Client: Which surface of the target does this nanobody cover? The target is an acyl carrier protein from Bacillaceae.

Target: MITKELSLEVVTDTVLNILKEEACLDSINVNDTLKNLDIDSLTFAEVLSNLEDTLDVEIELDDSLFKQSDLSVEDFIDAVYKGINQ

Starting binder: QVQLVESGGGLVQPGGSLRLSCVASGFTLSNSIMNWFRQAPGKEREFVAGVFVSGDTTYYADSVKGRFTVSRDDAKNTVYLQMNSLKPEDTGVYYCKRFDINTGETLWGQGTQVTVSS

Consultant: It covers a largely helical patch where acidic E9, E74 and D78 lie among hydrophobic L8, L16 and V30. All structures and binding effects here are computed, not measured. Numbering runs sequentially along each chain, without an antibody scheme.

Client: The binder's D56 in CDR2 and G104 in CDR3 make no lasting target contact. Would D56→Q + G104→T leave binding unaffected?

Consultant: No, predicted binding rises, and this becomes the reference, the design to build on. Q56 stays free, T104 grazes target D13, and binder F52 gains target L8. Removing negative charge near an acidic surface may help, but neither mutation can be credited alone.

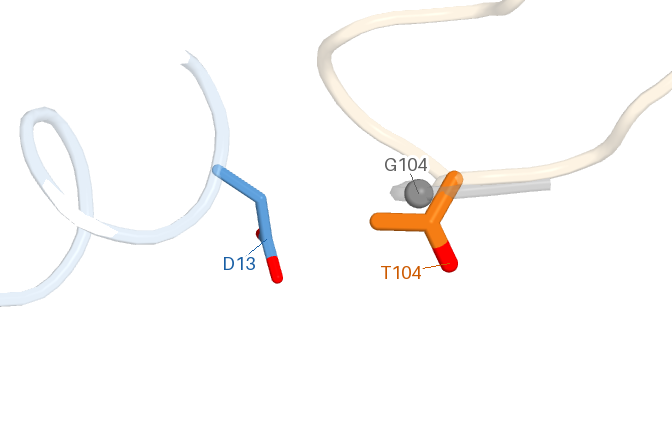
G104→T beside target D13, with the old side chain gray, the new one orange and target residues blue. These views use one predicted model apiece and draw its polar contacts as dashes; the text goes by what most predictions agree on, which may be fewer bonds.

Client: V53 in CDR2 rests against target V30. Could V53→M tighten the hold?

Consultant: No, the modelled hold is looser. Methionine still meets V30, but binder F52 loses target T12, suggesting that the longer side chain disturbs its neighbor.

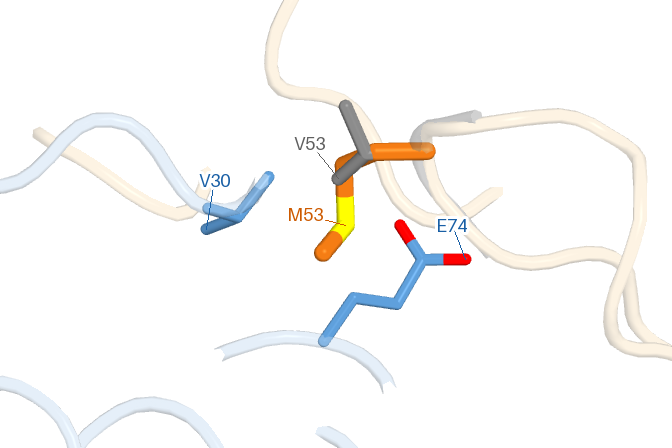
V53→M with target V30 and E74.

Client: I101 in CDR3 touches target T12 and L16. With that same valine replaced, is V53→M + I101→L stronger or weaker than the reference?

Consultant: Far weaker, by prediction. No reliable pose emerges, so contacts cannot explain the loss.

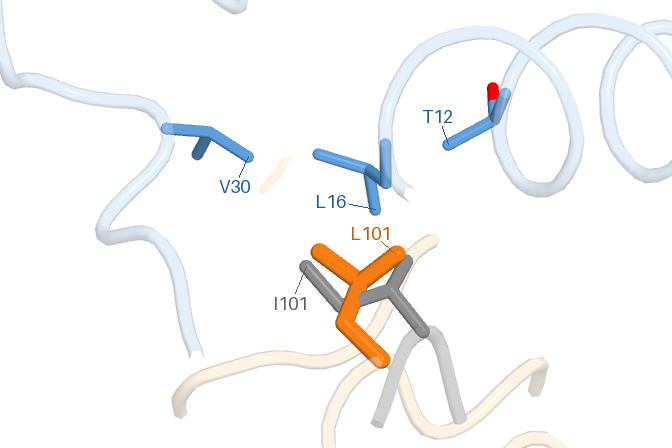
I101→L with target T12, L16 and V30.

Client: N35 in CDR1 hydrogen-bonds to target E9. Does N35→K make a better or worse binder?

Consultant: A worse one, as computed, despite a new salt bridge to E9. Binder K97 already pairs with that glutamate, so a second lysine may crowd the site.

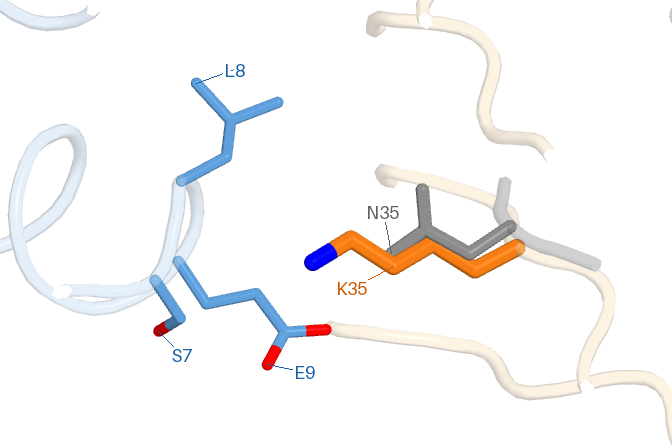
N35→K with target S7, L8 and E9.

Client: F52 in CDR2 lies against target L8, T12, E74 and I77. Is F52→N enhancing, neutral or detrimental?

Consultant: Enhancing for predicted affinity, and it becomes the reference. Asparagine keeps E74 and hydrogen-bonds to target D78. Binder T57 switches its hydrogen bond from E74 to D78, while the backbone of binder V53 bonds to E74. A small polar group probably suits these carboxylates better than a phenyl ring.

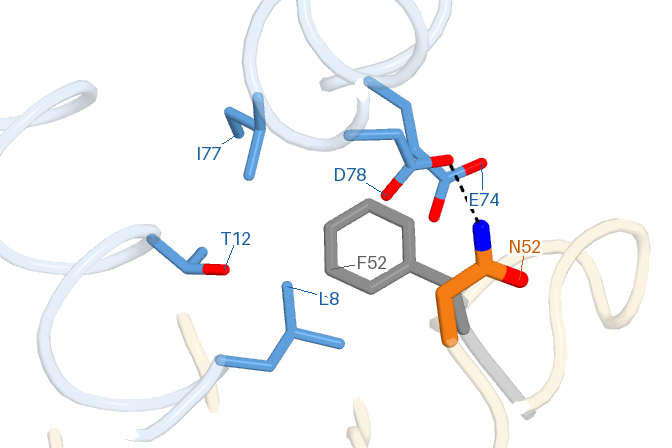
F52→N with target L8, T12, E74, I77 and D78.

Client: S54 in CDR2 makes side-chain and backbone hydrogen bonds to target E74. Would binding be unchanged by S54→H?

Consultant: No, it is predicted to drop sharply. Histidine still bonds to E74 and adds target N31, so the contacts leave this unexplained.

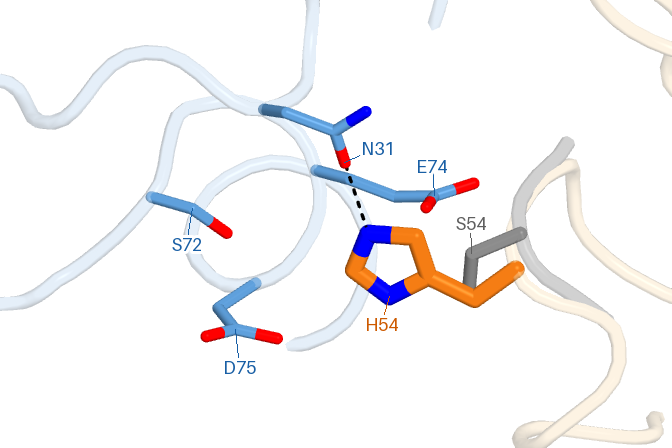
S54→H with target N31, S72, E74 and D75.

Client: I33 in CDR1 touches target L8, E9 and T12, and F99 in CDR3 touches E9. Could I33→P + F99→Y give a firmer grip?

Consultant: No, the expected grip is far looser, with no dependable pose. Proline may distort the backbone, but its effect cannot be separated from the tyrosine's.

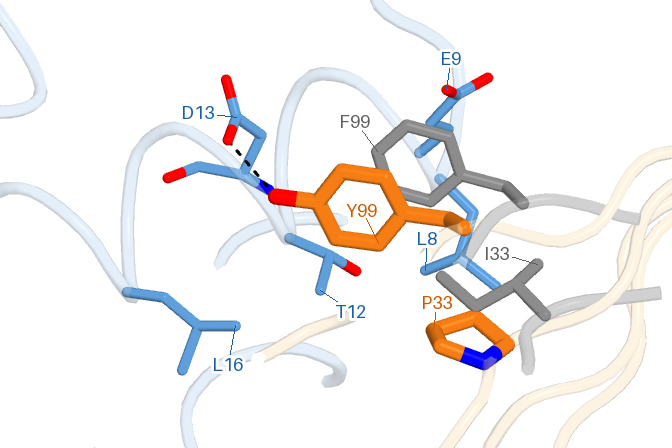
I33→P + F99→Y with target L8, E9, T12, D13 and L16.

Client: Binder V53 now has its backbone bond to target E74 as well as its V30 contact. Is V53→M stronger or weaker in this setting?

Consultant: Neither; it is modelled about on par, and valine stays. Methionine keeps both contacts and also leans on E74. Perhaps the smaller neighbor at 52 now leaves it room.

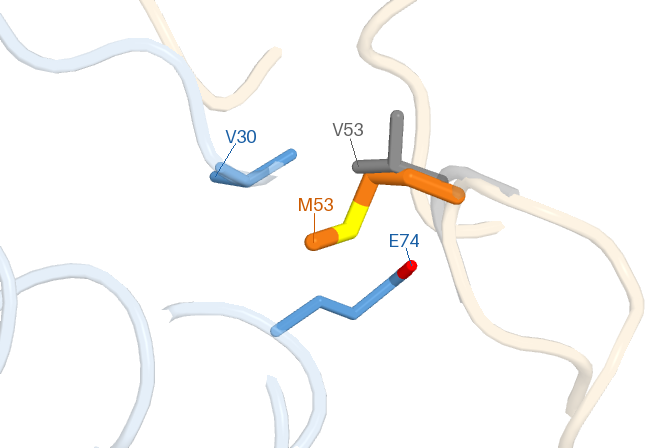
V53→M beside target V30 and E74.

Client: Y59 in CDR2 touches target L8 and Y81 and hydrogen-bonds to D78. Is the binder better or worse with Y59→D?

Consultant: Better, by prediction, making this the reference. Aspartate forms a salt bridge with target K4 and a hydrogen bond with Y81. The binder's framework F37 and E44 gain contacts along target M1 to T3, although N52 and V53 give up some of theirs. Pairing with K4 plausibly draws the target's N-terminus toward the framework.

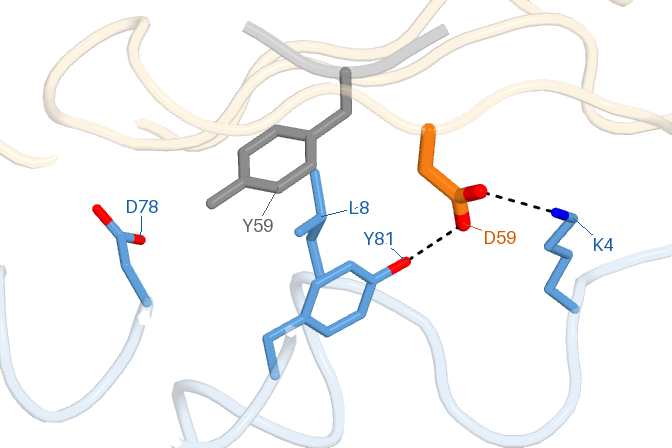
Y59→D with target K4, L8, D78 and Y81.

Client: Binder N35 still hydrogen-bonds to target E9. How would you classify N35→G?

Consultant: Detrimental to computed affinity. Glycine makes no lasting contact, and the framework loses some packing against target M1 and I2. Since lysine also fares worse, this position seems to need a compact hydrogen-bond donor.

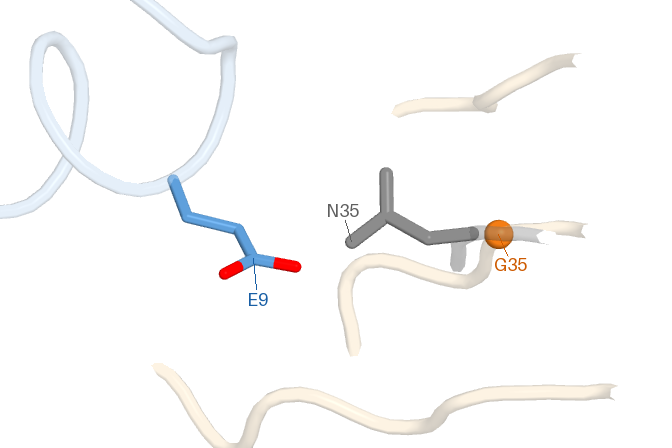
N35→G with target E9.

Client: Binder V53 and S54 both touch target E74, the serine with hydrogen bonds. Is it true that V53→M + S54→H leaves binding unaffected?

Consultant: Yes, predicted binding is essentially unaffected, and the reference stands. Both keep touching E74, while M53 reaches target T12 and H54 bonds to target D78. Histidine's earlier penalty is absent, possibly owing to the methionine or the changed reference.

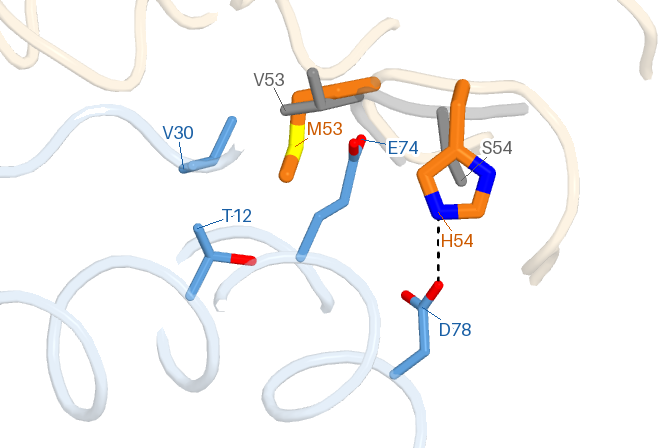
V53→M + S54→H with target T12, V30, E74 and D78.

Client: Binder N52 bonds to target D78, as S54 does to E74. Could N52→G + S54→H hold tighter?

Consultant: No, the computed hold is much looser, and its placement is uncertain. Changing both donors together may unseat CDR2 from the acidic pair.

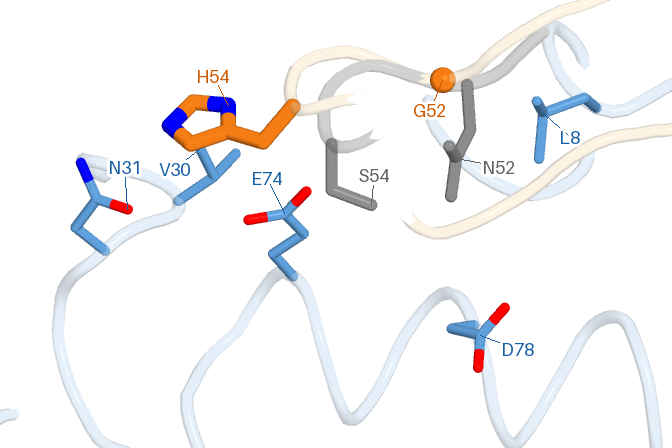
N52→G + S54→H with target L8, V30, N31, E74 and D78.

Client: Binder I101 now covers target T12, L16 and V30, with S54 still on target E74. Is S54→H + I101→L stronger or weaker?

Consultant: Weaker, as modelled. Leucine keeps the same partners, and histidine bonds to target E74 and D75 but loses the backbone bond. Binder I33 also loses target E9, and D59 its packing on target Y81. The fit may shift, though neither mutation is isolated here.

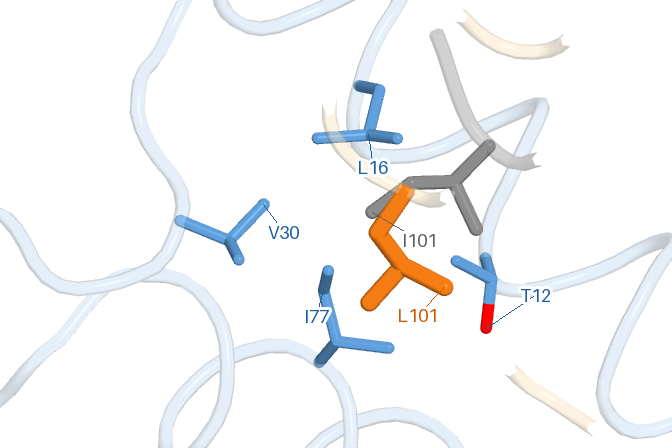
I101→L with target T12, L16, V30 and I77.

Client: Binder V53 sits against target E74. Does V53→A improve or worsen the binder?

Consultant: It worsens predicted binding. Alanine hardly reaches E74, and binder I101 loses target V30. Valine's bulk probably supports the surrounding packing.

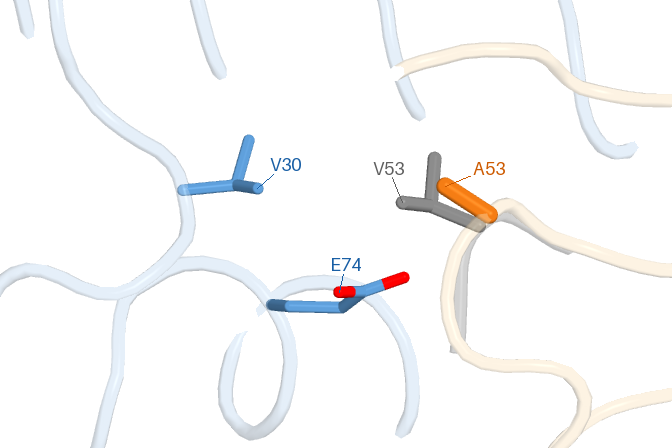
V53→A with target V30 and E74.

Client: Binder S54 bonds to target E74, and F99 lies against target E9. Is S54→H + F99→V enhancing, neutral or detrimental?

Consultant: Strongly detrimental in the prediction, with no trustworthy pose. Losing the aromatic ring might cost packing, but the histidine could also be responsible.

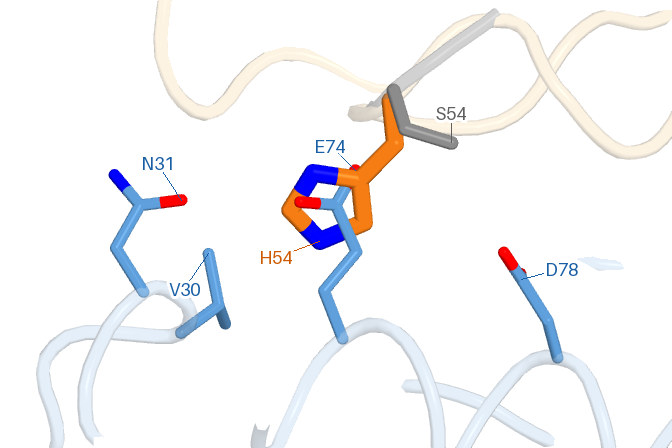
S54→H laid onto the earlier design's pose, with target V30, N31, E74 and D78.

Client: Binder Q56 brushes target D75 and D78, and N102 in CDR3 brushes target I28. Would Q56→G + N102→D leave binding as it is?

Consultant: Yes, expected binding stays similar, so the reference remains. G56 has no lasting contact, and D102 still skims I28. Both positions seem peripheral, and contacts gained and lost elsewhere may cancel.

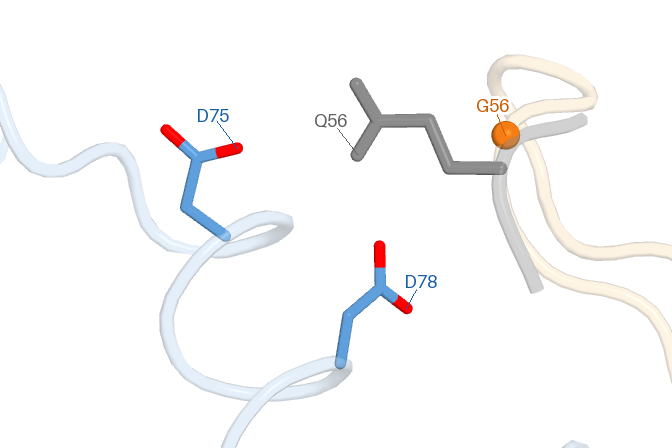
Q56→G with target D75 and D78.

Client: Which design is best overall?

Consultant: The one carrying F52→N + D56→Q + Y59→D + G104→T. It is predicted to bind far better than the start, with moderate confidence in the interface.

Its sequence: QVQLVESGGGLVQPGGSLRLSCVASGFTLSNSIMNWFRQAPGKEREFVAGVNVSGQTTDYADSVKGRFTVSRDDAKNTVYLQMNSLKPEDTGVYYCKRFDINTTETLWGQGTQVTVSS

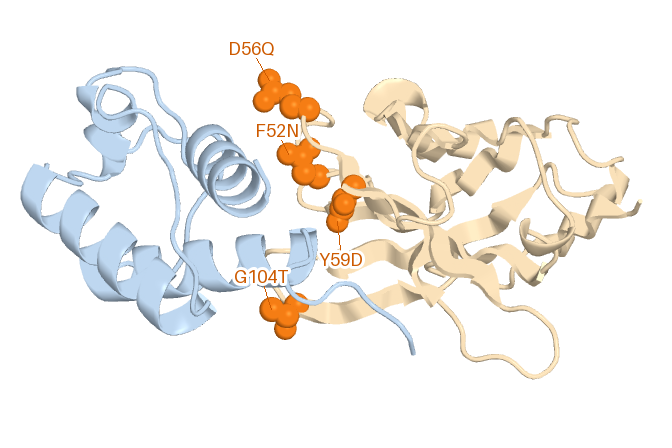
The final complex, with the target pale blue, the binder pale orange and side chains that differ from the start as orange spheres.

Client: What does this target want from a binder?

Consultant: The predictions favor small hydrogen-bond donors in CDR2, with N52 and T57 facing target D78 and S54 facing target E74. They favor aspartate at 59 for target K4 and Y81, beside framework residues, including F37, R45 and F47, that hold the target's N-terminus through packing and backbone bonds. Binder N35, K97 and F99 surround target E9 with an amide, a positive charge and a ring. Branched hydrophobic I33 and I101 cover the target's L8, T12, L16 and V30 between them.

They disfavor phenylalanine at binder position 52, lysine or glycine at 35, and alanine at 53. Methionine at 53 and histidine at 54 are at best tolerated, depending on their surroundings. Changes at 33, 99 and 101 also look risky, though that evidence comes only from paired mutations.